Target, the restriction system protein Mrr-like N-terminal domain-containing protein from Candidatus Muproteobacteria: MNERRFVKQYAKSLSGGPKKFVAILAYLAKGDTSKEVSLNEIEQLWNRTSSKALLGMKFNRFFPTTAKEHGWVNSRKRGLYSLDRSWKDIFSND

Starting nanobody (VHH), numbered sequentially along the chain: EVQLVESGGGLVQPGGSLRLSCAASGRTFDLVNMAWFRQAPGQEREFVAGIALFINLTLYADSVRGRFTNSRDNSKNTLYLQMNSLRAEDTAVYYCAAAENYSRKKQYSPSGYDYWGQGTLVTVSS

All structures and effects come from comparing computed models of the complex, not from measurements.

## Variant 1: L57P

Binder L57, in CDR2, becomes proline. The starting design, our first baseline, has no reliable placement on the target, so L57 has no assignable contacts. Taken on its own, L57P appears to disfavor predicted binding. The variant cannot be placed either, leaving no contacts to explain the drop, and L57 stays.

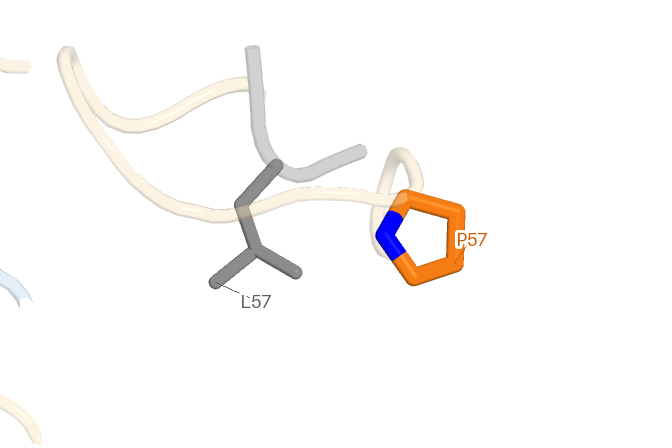
L57P, with the old binder overlaid on the new pose (old side chain gray, new one orange); target residues, blue in close-ups, are too distant to be drawn. Dashes in these pictures mark polar contacts in a single prediction; a bond that most other predictions lack is treated as absent in the text.

## Variant 2: I55Y and L57P

The same proline is paired with a tyrosine at CDR2 position 55, where the isoleucine's partners are also unknown. Adding both to the binder should make binding weaker. The docking remains uncertain, and since L57P is unfavorable alone, this says little about the tyrosine. Neither is kept.

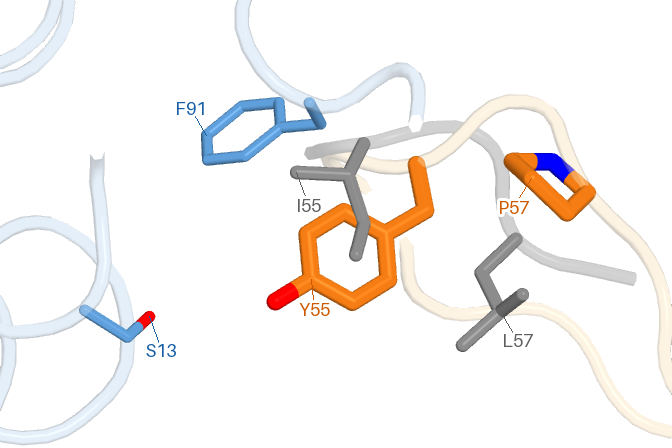
I55Y and L57P with target S13 and F91, the old binder overlaid on the new pose.

## Variant 3: F54L and Y102N

Two binder aromatics without established contacts are replaced, F54 in CDR2 and Y102 in CDR3. The variant is predicted to engage the target about as strongly as the baseline does. A tie between two poorly placed designs reveals little about either ring, and the baseline stands.

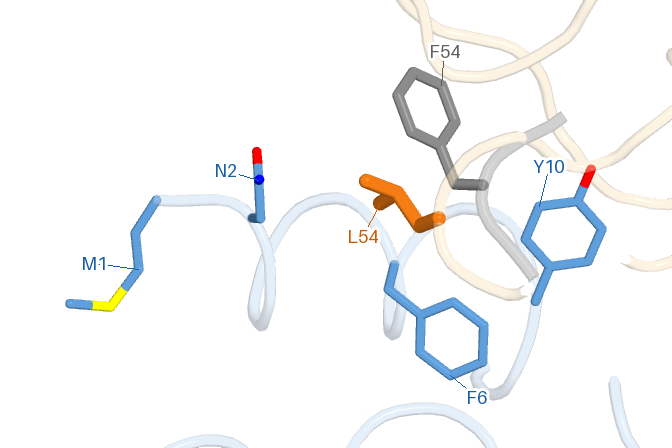
F54L with target M1, N2, F6 and Y10.

## Variant 4: L53I and T58I

Binder L53 and T58, both in CDR2 and without known partners, become isoleucine. With this pair, predicted binding goes up. A credible pose emerges, in which I53 grazes target Y10 and I58 makes no lasting contact. Such sparse contacts do not explain the gain, though the isoleucines may help shape the loop. Both enter the baseline.

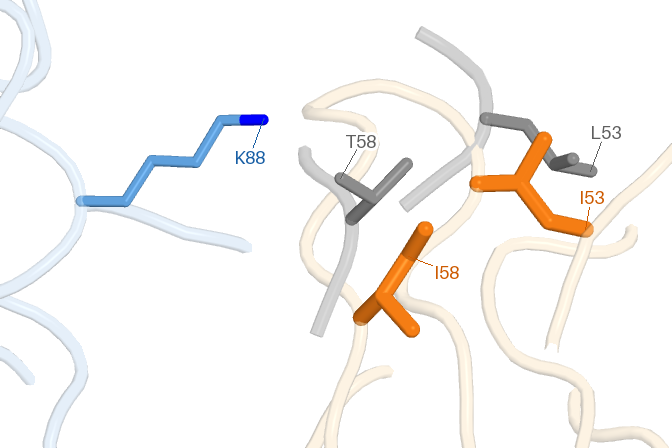
L53I and T58I with target K88.

## Variant 5: Y102T

Binder Y102 now rests against target Q9 and Y10 and hydrogen-bonds to Q9 through its backbone. Replacing it with threonine, with no other change, appears to disfavor binding in the model. The pose becomes uncertain. Threonine could in principle make the same backbone bond, so the likelier loss is the ring's broad packing surface. The tie seen with Y102N came when there was no settled pose to lose. Y102 stays.

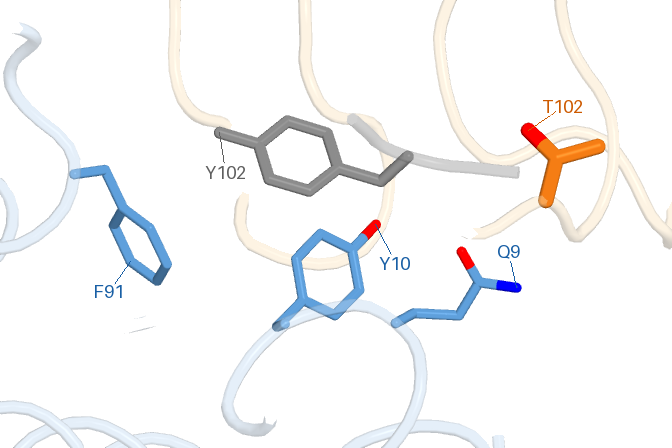
Y102T with target Q9, Y10 and F91, the variant overlaid on the earlier design's pose.

## Variant 6: V32P and Y102T

Y102T, which removes the ring beside target Q9 and Y10, is combined with a proline in CDR1. There, binder V32 touches target M1 and Q9 and makes a backbone hydrogen bond to Y10. Together, the mutations should make binding weaker, according to the model. No dependable pose remains. Proline restricts the backbone and lacks an amide hydrogen, but Y102T is unfavorable by itself, so the proline's share is unknown. Both are dropped.

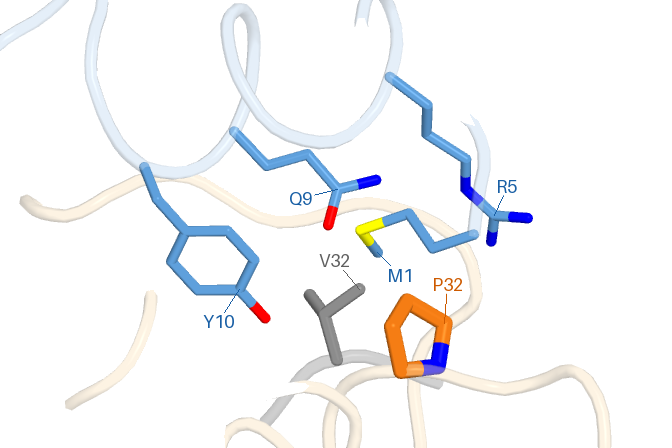
V32P with target M1, R5, Q9 and Y10.

## Variant 7: N101D and R104E

Two CDR3 residues turn acidic: N101, which hydrogen-bonds to target Q9, and R104, which lies against target F91. This variant is predicted to engage the target far less strongly than the baseline does, and its placement is unresolved. The loop loses a positive charge and gains two negative ones, which may sit badly against target carbonyls and an aromatic ring. The two effects cannot be separated, and neither mutation is kept.

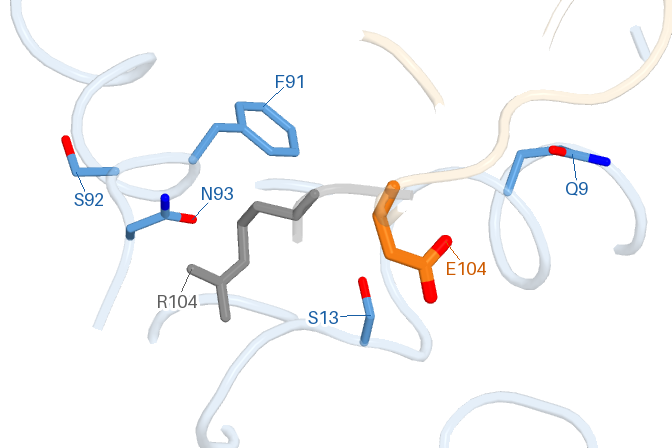
R104E with target Q9, S13, F91, S92 and N93.

## Variant 8: R104Q

Binder R104, the neighbor of target F91, becomes glutamine. Predicted binding stays about where it is. Q104 still leans on F91 and adds hydrogen bonds to the backbone of target F91 and S92. A positive charge therefore seems dispensable here when a long polar side chain takes its place. With no clear gain, the baseline keeps R104.

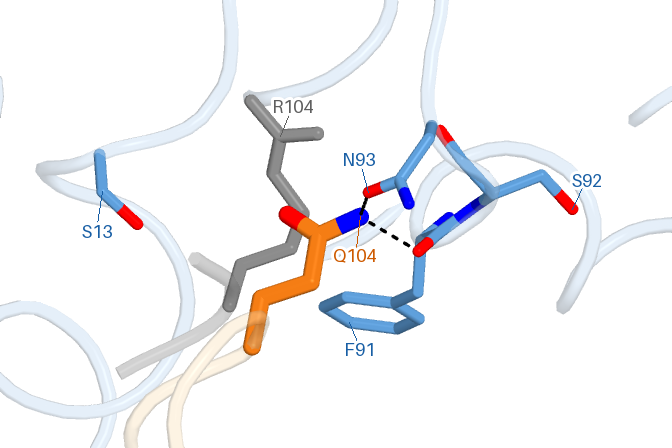
R104Q with target S13, F91, S92 and N93.

## Variant 9: D30W

Binder D30, in CDR1, holds target R5 through a salt bridge and a backbone hydrogen bond. Taken on its own, D30W appears to strongly disfavor predicted binding. The model no longer settles on a pose. Tryptophan cannot supply the countercharge and is much bulkier, so a lost ion pair, crowding or both may be responsible. D30 stays.

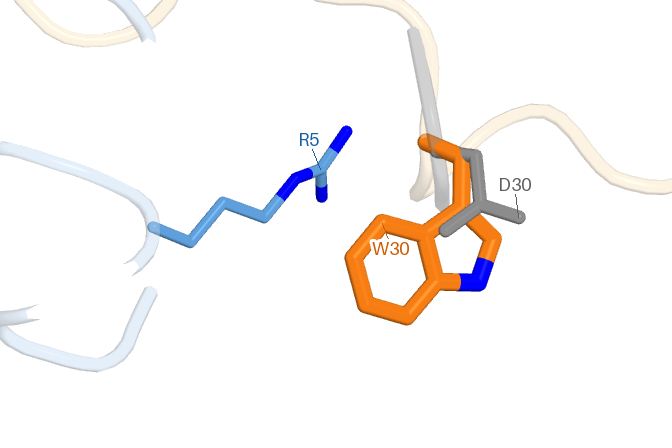
D30W with target R5, the variant overlaid on the earlier design's pose.

## Variant 10: F54M and N101K

Binder F54 contacts target M1, F6 and Y27, while N101 hydrogen-bonds to target Q9. Adding F54M and N101K is expected to make binding tighter.

M54 nestles among target N2, R5, F6, Y10 and Y27, whereas K101 only brushes Q9. Elsewhere, binder I55 picks up target A26 and Y27, and the backbone of binder E100 bonds to Q9. Flexible methionine may fit between the aromatic rings better than rigid phenylalanine, letting CDR2 settle in, although the lysine could also contribute. Both are carried forward.

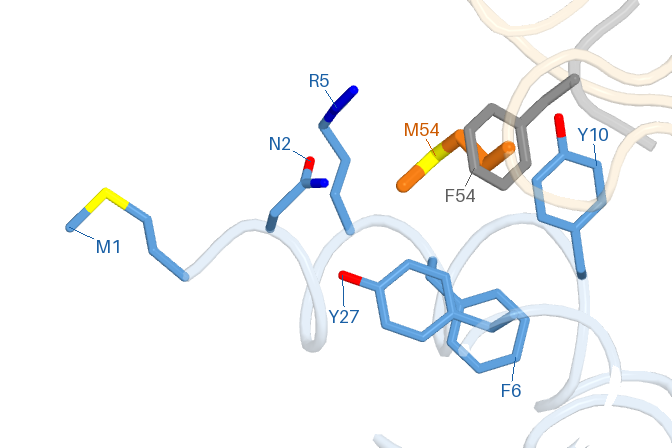
F54M with target M1, N2, R5, F6, Y10 and Y27.

## Variant 11: F29D and I58F

Binder F29, in CDR1, makes a backbone hydrogen bond to target R5, and I58 only skims target K88. With aspartate at 29 and phenylalanine at 58, the binder is predicted to engage the target more strongly than the baseline does.

Neither new residue keeps a consistent target contact. Instead, binder N56 now lies against target K30 and bonds to its backbone, while the bond from binder E100 to target Q9 disappears. The benefit may be indirect, through a shift in the loops, and cannot be assigned to either mutation. The pair joins the baseline.

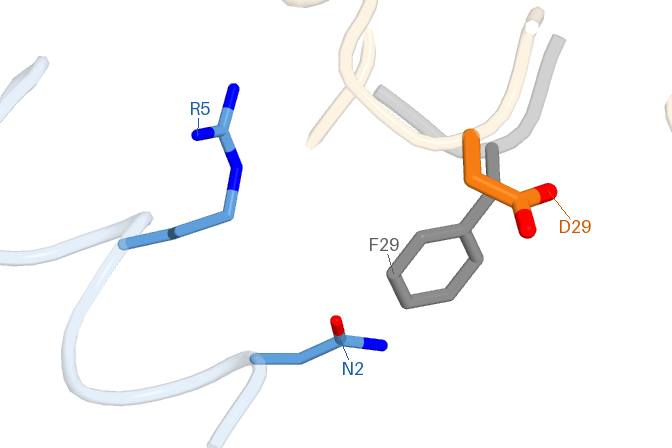
F29D with target N2 and R5.

## Variant 12: N33V and L57R

Binder N33, in CDR1, makes marginal contact with target Y10, and L57 sits against target W87, K88 and F91. With N33V and L57R, predicted binding goes down sharply, and the pose loses definition. Arginine would bring a positive charge to two aromatic rings and a lysine, plausibly a poor substitute for leucine, but the valine may share the blame. The baseline is unchanged.

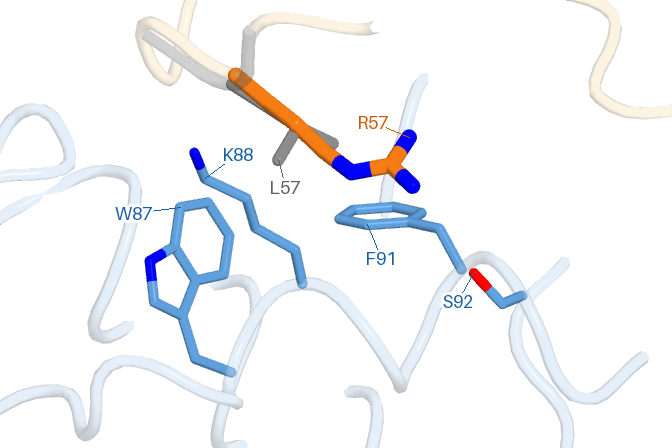
L57R with target W87, K88, F91 and S92.

## Variant 13: M54F and F58T

Two CDR2 positions return to their starting residues. Binder M54 touches target N2, R5, F6, Y10 and Y27, and F58 has no stable partner. Taken together, the reversions appear to strongly disfavor binding in the model.

F54 reaches only target M1, and T58 hydrogen-bonds to target K88. Binder D30 loses its packing against target R5, and binder N56 lets go of target K30. One new hydrogen bond apparently cannot repay so much lost contact. This fits a preference for methionine at 54, without isolating it. M54 and F58 stay.

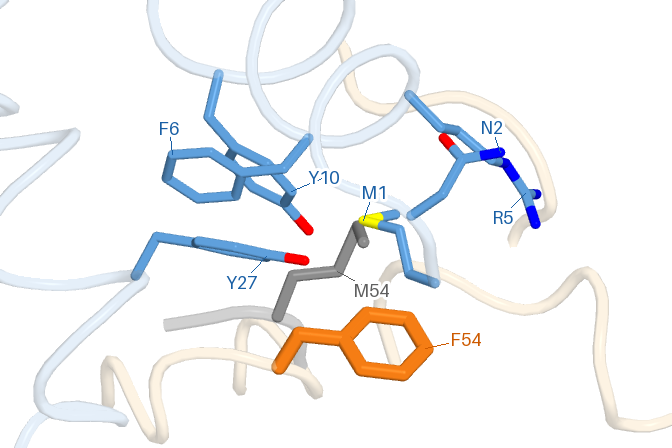
M54F with target M1, N2, R5, F6, Y10 and Y27.

## Variant 14: N33L

Binder N33, at the fringe of target Y10, becomes leucine. Adding N33L should make binding tighter, by the model's estimate.

L33 itself has no persistent target contact. However, binder V32 now presses against Y10, the backbone of binder M54 bonds to Y10, and binder Y102 reaches target F91. Leucine may improve packing within the nanobody and so position all three loops. Since the variant containing N33V also carried L57R, it does not show whether valine could do the same. N33L is carried forward.

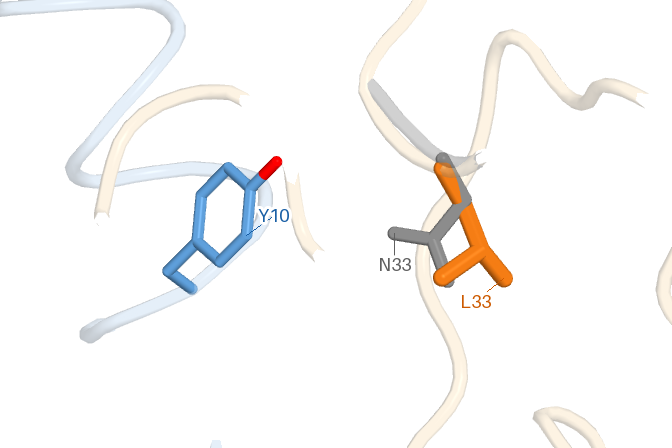
N33L with target Y10.

## Variant 15: I53L and R104P

Binder I53 makes a backbone hydrogen bond to target Y10. Binder R104 now hydrogen-bonds to target S13 and lies along L14 and F91. The I53L and R104P variant is predicted to engage the target less strongly than the baseline does.

L53 preserves the bond to Y10, but P104 retains only F91. Binder Y102 also loses its packing on target Q9, and binder Q107 its bond to the F91 backbone. The losses cluster in CDR3, suggesting that the short, rigid proline is the main cause, though it is not tested alone. Neither mutation is kept.

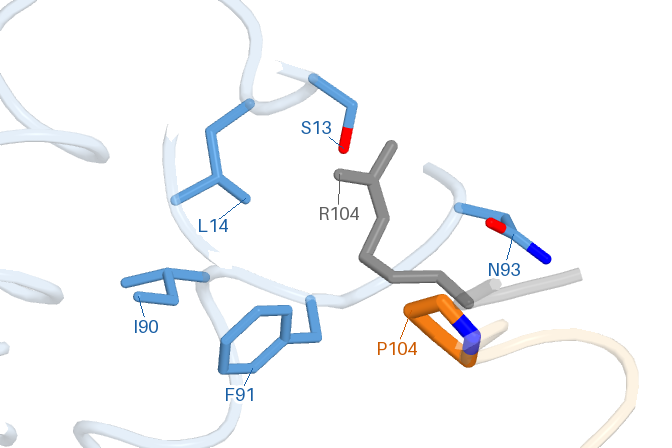
R104P with target S13, L14, I90, F91 and N93.

## Variant 16: A52S and E100G

Binder A52, in CDR2, sits against target Y10, and E100, in CDR3, has only a glancing contact with target Q9. With A52S and E100G, predicted binding falls steeply, and the binder can no longer be placed reliably. Serine adds a hydroxyl to a small nonpolar contact, and glycine may loosen CDR3; either could account for the result. Both are dropped.

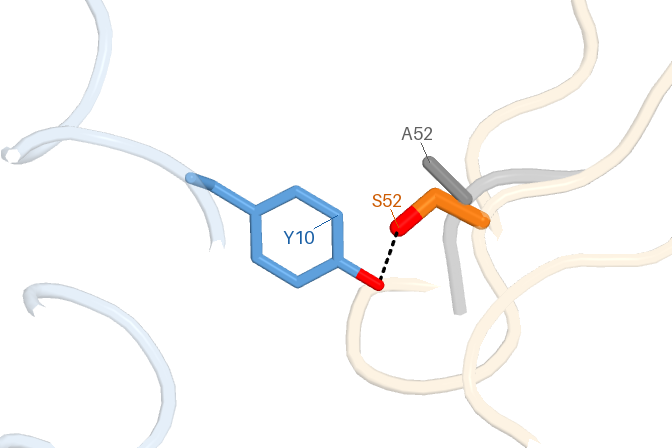
A52S with target Y10.

## The final design

The best design is variant 14, carrying F29D, N33L, L53I, F54M, T58F (by way of isoleucine) and N101K: EVQLVESGGGLVQPGGSLRLSCAASGRTDDLVLMAWFRQAPGQEREFVAGIAIMINLFLYADSVRGRFTNSRDNSKNTLYLQMNSLRAEDTAVYYCAAAEKYSRKKQYSPSGYDYWGQGTLVTVSS

It is predicted to bind far better than the starting nanobody, with a confidently modelled interface.

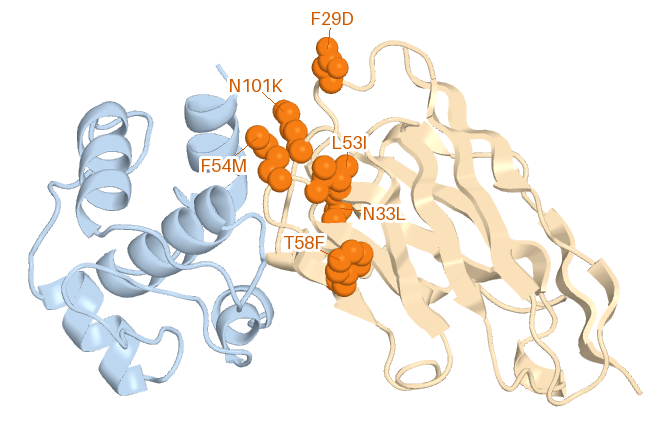
The whole final complex, target pale blue and binder pale orange, with side chains that differ from the start as orange spheres.

## What this target wants

The predictions favor nonpolar side chains against the aromatic residues of the target's helices. Target Y10 is central: binder V32, A52, M54, I55 and Y102 lie against it, and the backbones of V32, I53 and M54 bond to it. Flexible methionine suits position 54, beside target F6 and Y27. Aliphatic I55 spans target F6, Y10, A26, Y27, W87 and F91, while L57 covers W87, K88 and F91. At 102, a tyrosine ring bridging target Q9, Y10 and F91 is preferred to threonine.

Around this core, the models favor an aspartate at binder position 30 for target R5, and a long polar residue at 104, either arginine or, in an earlier baseline, glutamine. Binder N56 and Q107 bond to the target backbone at K30 and F91. Positions that support the loops also seem to matter, most clearly leucine at 33.

The predictions argue against tryptophan at 30, threonine at 102 and, in the starting design, proline at 57. With less certainty, because each came with a second mutation, they also discourage acids at 101 and 104, arginine at 57, proline at 104, a return to F54 and T58, and serine at 52 together with glycine at 100.